Designing a nanobody against a PilZ domain-containing protein

The surface this nanobody covers, on a PilZ domain-containing protein from Uliginosibacterium, is made mostly of beta strands. It combines exposed hydrophobic side chains, accessible backbone and charged groups of both signs.

Target sequence: MLVQLMEVGDIPKDTGGAEKRSSARKRVHWRMLILLNAGEKKPGYVVDVSEGGMQLQSIHSFPTGSVLDVAVFVPDARKAGSYLPTRFQCKVAYQVLKGSEVVLGVAFVGAEDEALQRLRAAMNMS

Starting nanobody (VHH): QVQLVESGGGLVQAGGSLRLSCAASGSIFKPAFMGWYRQAPGKQREVVATSNLVGNTKYADSVKGRFTISRDNDKNTVDLQMNNLKPEDTADYYCRAEELRGPDEFDDYWGQGTQVTVSS

Backbone model:
Amino acid sequence: MLVQLMEVGDIPKDTGGAEKRSSARKRVHWRMLILLNAGEKKPGYVVDVSEGGMQLQSIHSFPTGSVLDVAVFVPDARKAGSYLPTRFQCKVAYQVLKGSEVVLGVAFVGAEDEALQRLRAAMNMS
Amino acid sequence: QVQLVESGGGLVQAGGSLRLSCAASGSIFKPAFMGWYRQAPGKQREVVATSNLVGNTKYADSVKGRFTISRDNDKNTVDLQMNNLKPEDTADYYCRAEELRGPDEFDDYWGQGTQVTVSS
Repeated sequence: MLVQLMEVGDIPKDTGGAEKRSSARKRVHWRMLILLNAGEKKPGYVVDVSEGGMQLQSIHSFPTGSVLDVAVFVPDARKAGSYLPTRFQCKVAYQVLKGSEVVLGVAFVGAEDEALQRLRAAMNMS
Repeated sequence: QVQLVESGGGLVQAGGSLRLSCAASGSIFKPAFMGWYRQAPGKQREVVATSNLVGNTKYADSVKGRFTISRDNDKNTVDLQMNNLKPEDTADYYCRAEELRGPDEFDDYWGQGTQVTVSS
């Protein structure tokens, strides 16, 4: 069960050395869509990623505990300059308002093995 | 090649129930949404109910509380349970699925339709 965290100080930051490598976060700027319905796709960016989750930046908020279907346009490690649309089912663990935008901390609750493989490959890019 | 196949339509008395089913024929991978639309004679096609991959649903006001959409993500099927049917529900019912291909690109699939007739 995910616990709602509403404080900015609870947002993970890159510490450079206190965490296991499998929990390390990488700062990124990847396009994404939150897929709600045929007429309701909410664009934004992935701004931080790890093996277990990510931070999404968008103008739309979602309550803690919400489960979202998120399409991330992950850079293709095999072909520079291209991306692979990659689906993750994500549970909102916390959200923080930053001006007109929201940072959503989400944990993966569903993904195909290939999606996780693409994510790991993209995280290993310099 | 993907085809959506509807079933469960027919003739029913007002106040009755029907269950429509839609199944994908061919390869489709985790559609962003699946849903039901309808078109009555002389009218434009309208949304009835939709469901996304994680179970968020939306209903037309005219069917809310009477119709229930359900989706099986493993089978890529979507059903519509229609209760307390009214003559105004008479229409051709179409299944739709939408699958993501890129940031602004979705493939759109429609079934051929199944007729529902509600007699008074």

All structures and outcomes here are computed rather than measured, with a model judging each interface. Numbering runs sequentially along each chain and follows no antibody scheme.

At the start, the binder's CDR1 places Phe29 and Lys30 against target Glu112, and Phe33 against target Asn37 and Ala38. In CDR2, Asn52 hydrogen-bonds to the target backbone, while Leu53 and Val54 lie on target Asp69 and Gln89. CDR3 covers target Leu33, Phe73 and Pro85, and its Glu98 pairs with target Lys41. Each variant below makes changes to the binder, starting from the best design so far, and is compared with that design.

1. P31V, V54L and K58R together rank far worse than the start. Binder Val54 rests on target Val67, Leu68, Asp69 and Gln89, but leucine keeps only the last two. Nearby, binder Asn52 loses its hydrogen bonds to the backbone of target Leu35 and Leu36. Gains such as a backbone hydrogen bond from the new Val31 to target Arg87 do not compensate. The longer leucine may displace CDR2, though its effect is not isolated.

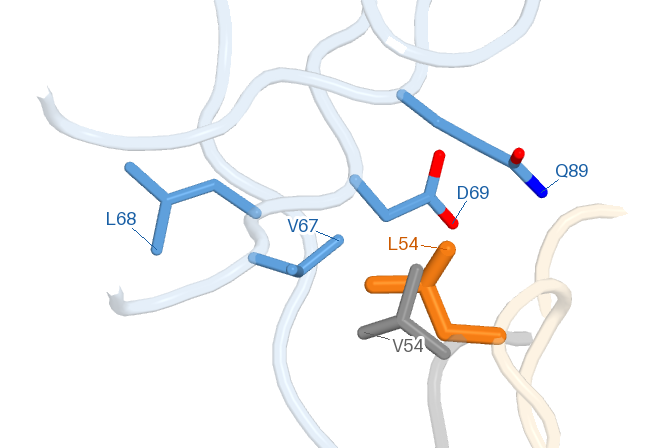
V54L beside target Val67, Leu68, Asp69 and Gln89, with the old side chain gray, the new one orange and target residues blue. Each close-up shows one of several predicted models, with close polar atoms joined by dashes; a bond that most other predictions lack is treated as absent in the text.

2. With F29V, N52Q and G102Y, the model finds binding far less likely. It cannot place the variant reliably, so only the old contacts offer clues. Glutamine is one carbon longer than binder Asn52 and may overshoot the backbone of target Leu35 and Leu36. The variant also removes a ring from target Glu112 and adds bulk where glycine only grazes target Phe73 and Pro85.

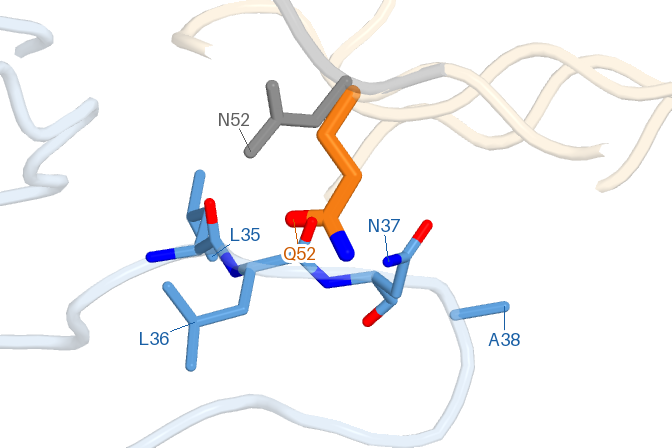
N52Q, overlaid on the earlier design's pose, with target Leu35, Leu36, Asn37 and Ala38.

3. The combination of P31E, A32E and F106W ranks far worse, and its position on the target is uncertain. Binder Pro31 and Ala32 both brush target Arg87, so glutamates might seem attractive, but target Asp69 and Glu112 could repel them. Tryptophan may also be too large for the spot where binder Phe106 meets target Leu33 and Lys41.

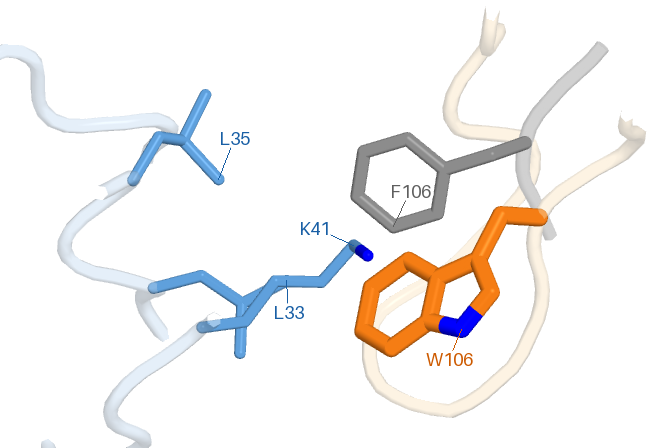
F106W with target Leu33, Leu35 and Lys41.

4. P31R, E98Y and R101K make binding far less likely, by the model, and no dependable complex emerges. Tyrosine lacks the charge that lets binder Glu98 form a salt bridge with target Lys41. Arginine at binder position 31 would meanwhile bring positive charge close to target Arg87. Either could contribute to the drop.

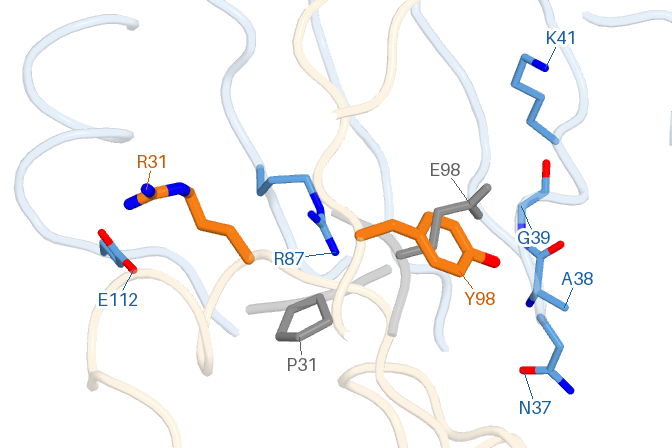
E98Y and P31R with target residues including Lys41, Arg87 and Glu112.

5. The variant carrying F29I, L53E and L100F ranks far worse. Its contacts cannot be read with confidence, but binder Leu53 normally lies against target Asp69, where glutamate would bring like charges together. The other changes alter the side chains that meet target Glu112 in CDR1 and target Phe73 and Pro85 in CDR3. The starting design remains the best so far.

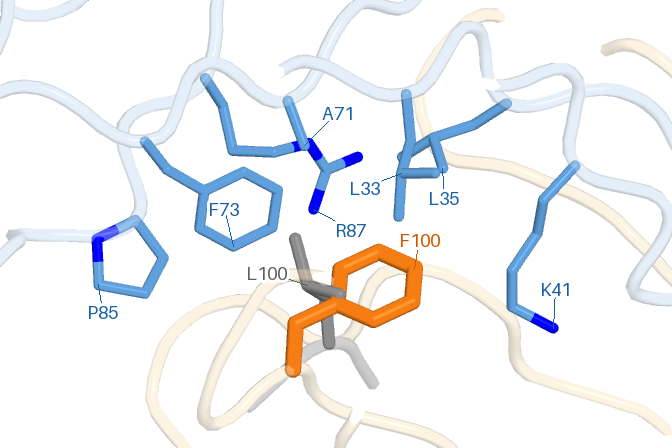
L100F among target residues including Ala71, Phe73 and Pro85.

6. K58R, P103N and D104W rank better, and all three carry forward. Binder Lys58 hardly reaches target Asn37, whereas arginine lies against it and forms a salt bridge with target Glu40. In CDR3, Asn103 gives up the proline's contacts with target Arg31 and Phe73, but Trp104 covers both, along with target Leu33. A broad indole ring suits both arginine and hydrophobic neighbours. The gain could come from either loop, or from both.

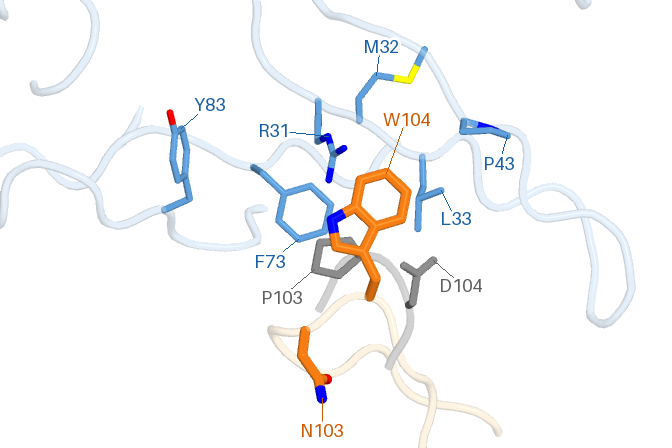
D104W and P103N with target residues including Arg31, Leu33, Pro43 and Phe73.

7. After V54I, N56R and R58Y, the design ranks far worse and has no reliable placement. Tyrosine cannot keep the salt bridge between binder Arg58 and target Glu40. Isoleucine may crowd the valine's site at target Val67 and Leu68, while a long arginine replaces an asparagine that only skims target Leu36 and Val67.

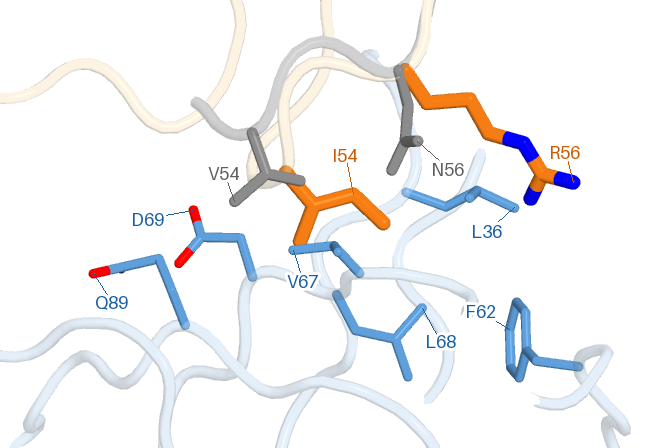
V54I and N56R, overlaid on the earlier design's pose, near target Leu36, Val67, Leu68 and Asp69.

8. F33H, N56G and R96I leave the nanobody far less likely to bind, by the model. In the best design so far, binder Phe33 spreads across target Leu35, Asn37, Ala38 and Lys41, and the smaller, more polar histidine may fill that patch poorly. Binder Asn56 and Arg96 have little target contact but could support loop shape. Without a trustworthy structure, these remain guesses.

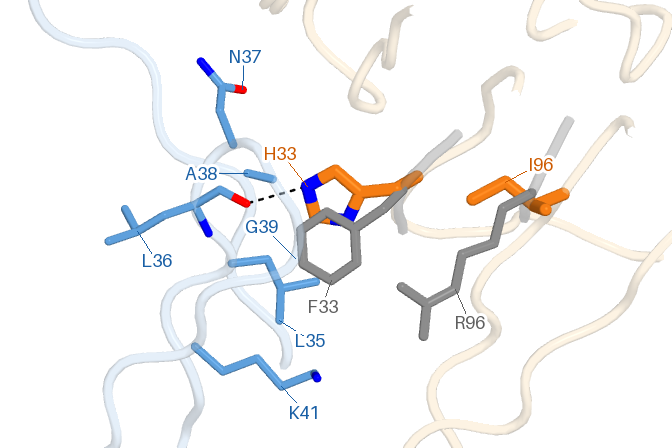
F33H and R96I beside the target stretch from Leu35 to Gly39, and Lys41.

9. Pairing L53Y with N103V ranks better and gives the new best design so far. Binder Tyr53 keeps the leucine's partners, target Asp69 and Gln89, and its hydroxyl-bearing ring may suit that polar surface. Binder Val103 settles against target Phe73, where asparagine has no steady contact, although neighbouring Trp104 lets go of that ring. Binder Lys30 also gains packing against target Glu112. Neither change can be credited alone.

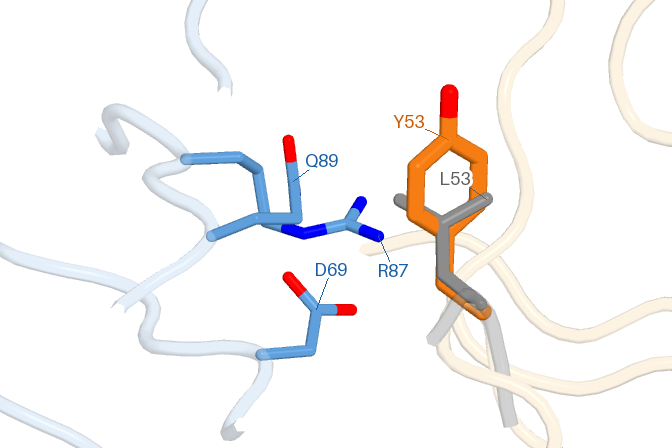
L53Y with target Asp69, Arg87 and Gln89.

10. With L100P, G102S and V103P, binding becomes more likely by the model, and these changes are kept. Binder position 100 shifts from target Phe73 and Pro85 to Ala71, and the restored Pro103 meets target Arg31 as well as Phe73. Binder Ser102 makes only light contact. Elsewhere, binder Glu99 gains a salt bridge with target Arg87, while Trp104 loses its hold on target Leu33 and Pro43. The prolines plausibly stiffen CDR3 in a shape that fits this face.

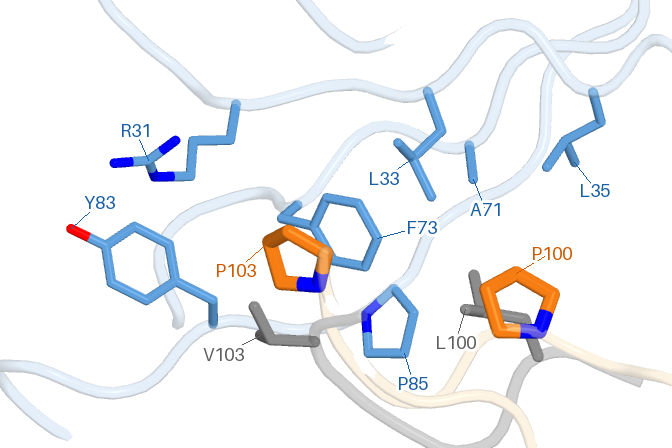
L100P and V103P with target residues including Arg31, Ala71, Phe73 and Pro85.

11. F33Y plus P103A ranks far worse. Binder Tyr33 keeps the phenylalanine's contacts and adds packing on target Leu36, with a hydrogen bond to its backbone. However, binder Ala103 no longer reaches target Arg31, and binder Val54 loses target Leu68. Accommodating the hydroxyl may carry a cost, or alanine may loosen CDR3. An extra hydrogen bond does not guarantee a better ranking.

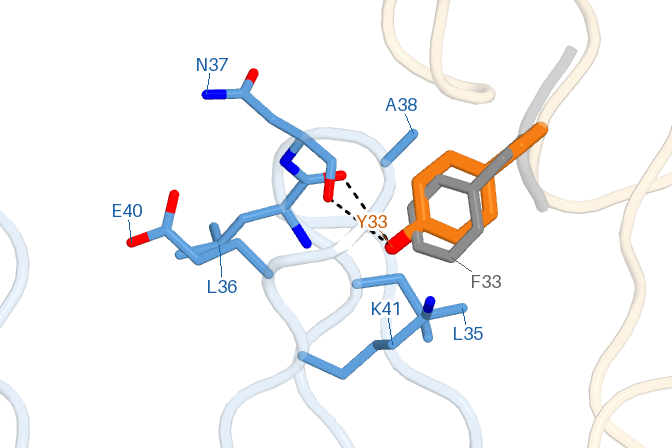
F33Y with target Leu35, Leu36, Asn37, Ala38, Glu40 and Lys41.

12. F33L, N56R and P100S give a variant that ranks far worse, with no clear binding arrangement. Leucine is hydrophobic but lacks the flat face that binder Phe33 presents to target Leu35, Asn37, Ala38 and Lys41. Serine removes the proline ring that sits on target Ala71 and may make CDR3 more flexible. The arginine also needs room near target Leu36.

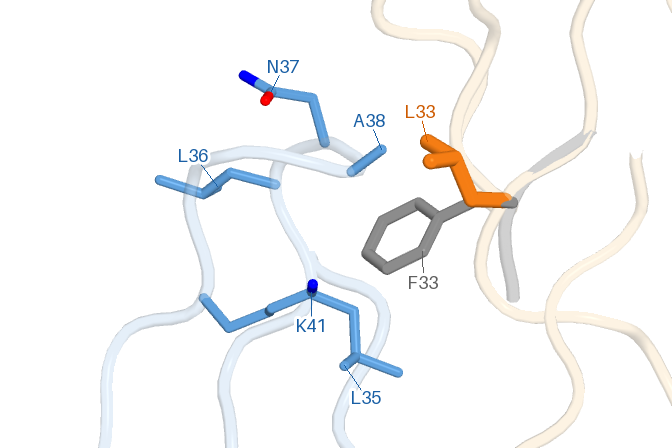
F33L, overlaid on the earlier design's pose, with target Leu35 to Ala38 and Lys41.

13. R58Y and F106Y rank worse. Binder Tyr58 lies against target Asn37 and Ala38 but forfeits the salt bridge with Glu40. Binder Tyr106 keeps target Leu33 and Lys41 while losing Leu35. The lost charge pair and a more polar ring beside the target's leucines are both reasonable explanations, and this variant cannot separate them.

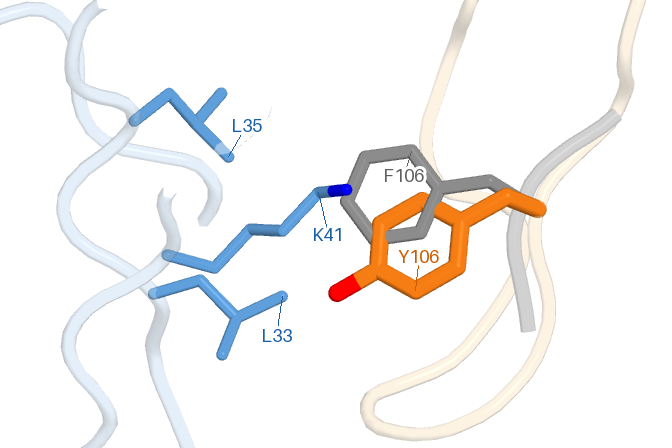
F106Y with target Leu33, Leu35 and Lys41.

14. For A32T, F33E and R101K, the model rates binding far less likely and finds no convincing placement. Glutamate swaps the broad packing surface of binder Phe33 for a charge that is costly to bury, even with target Lys41 nearby. Threonine adds branching close to target Leu35, Asp69 and Arg87. The lysine preserves the charge at a position with little contact, making it a less obvious suspect.

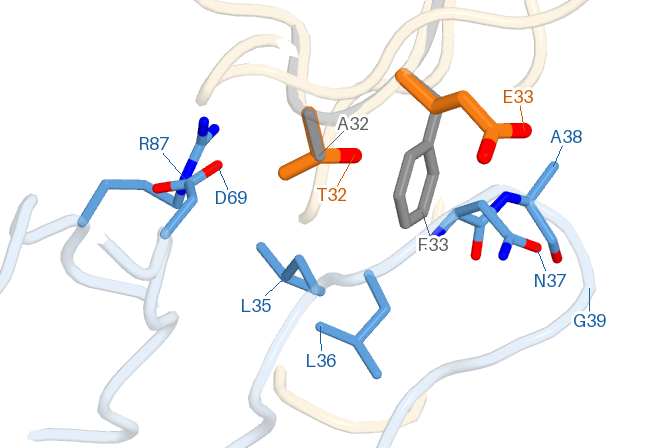
F33E and A32T, overlaid on the earlier design's pose, near target Leu35, Asn37, Ala38, Asp69 and Arg87.

15. A32P, T50S and S102D together rank far worse. Binder Pro32 gains contact with target Leu35 and Arg87, while Ser50 and Asp102 touch little or nothing. The losses appear at unchanged binder residues: Asn52 drops its hydrogen bond to target Leu35, Val54 leaves target Leu68, and Glu99 parts from target Arg87. This suggests a shift in how all three loops sit.

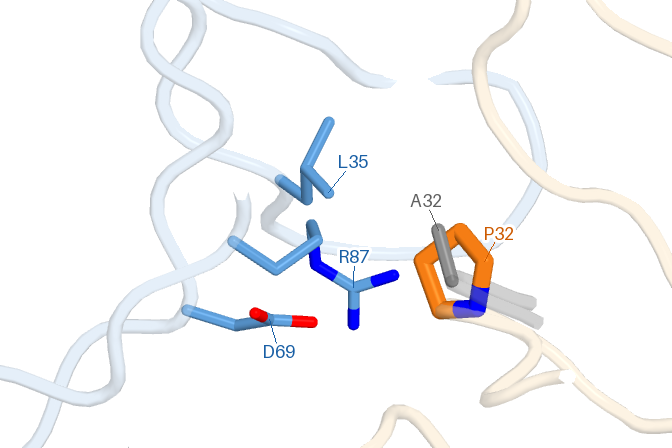
A32P with target Leu35, Asp69 and Arg87.

16. With V54L, R58Y and E98L, the design ranks far worse and its modelled position is unreliable. The changes remove the binder charges that pair with target Glu40 and Lys41. They also bring back binder Leu54, which in the first variant misses target Val67 and Leu68. The damage may well be shared among these sites.

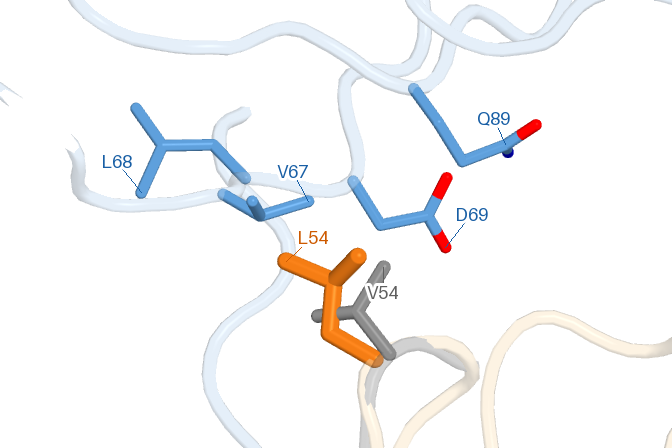
V54L, overlaid on the earlier design's pose, with target Val67, Leu68, Asp69 and Gln89.

The best design overall is variant 10, which ranks far better than the start and has a confidently predicted interface. It carries L53Y, K58R, L100P, G102S and D104W, with position 103 back at its original proline.

Final sequence: QVQLVESGGGLVQAGGSLRLSCAASGSIFKPAFMGWYRQAPGKQREVVATSNYVGNTRYADSVKGRFTISRDNDKNTVDLQMNNLKPEDTADYYCRAEEPRSPWEFDDYWGQGTQVTVSS

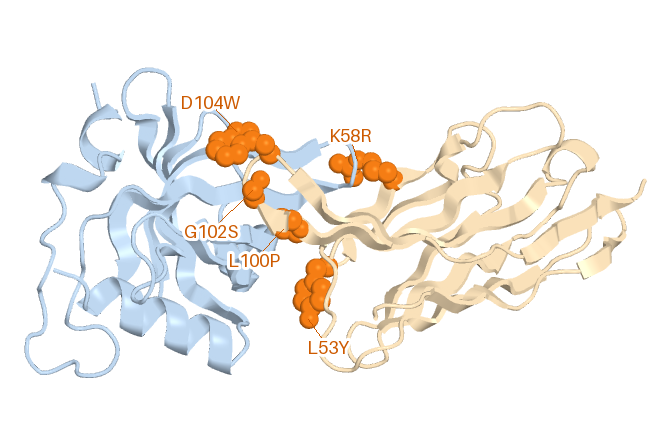
The whole final complex, with the target pale blue, the binder pale orange and side chains that differ from the start as orange spheres.

So what does this target want from a binder? Since the changes always come in groups, preferences at single positions are inferences. In CDR1 and CDR2, the predictions favor a plain aromatic ring at Phe33 over target Leu35, Asn37, Ala38 and Lys41, and a short amide at Asn52 for the backbone of target Leu35 and Leu36. They also favor a compact Val54 against target Val67 and Leu68, with binder Tyr53 covering target Asp69 and Gln89.

Around these contacts, the predictions favor complementary charges: binder Lys30, Arg58, Glu98 and Glu99 pair with target Glu112, Glu40, Lys41 and Arg87, respectively. In CDR3 they favor rings, with Pro100 on target Ala71, Pro103 on target Arg31 and Phe73, Trp104 on target Arg31, and Phe106 on target Leu33, Leu35 and Lys41.

The same predictions argue against replacing binder Pro31, Ala32 or Phe33, lengthening Asn52 or Val54, placing an acid beside target Asp69, or trading a salt bridge for neutral packing. They favor new contacts that leave the CDR2 backbone hydrogen bonds and the surrounding charge pairs intact.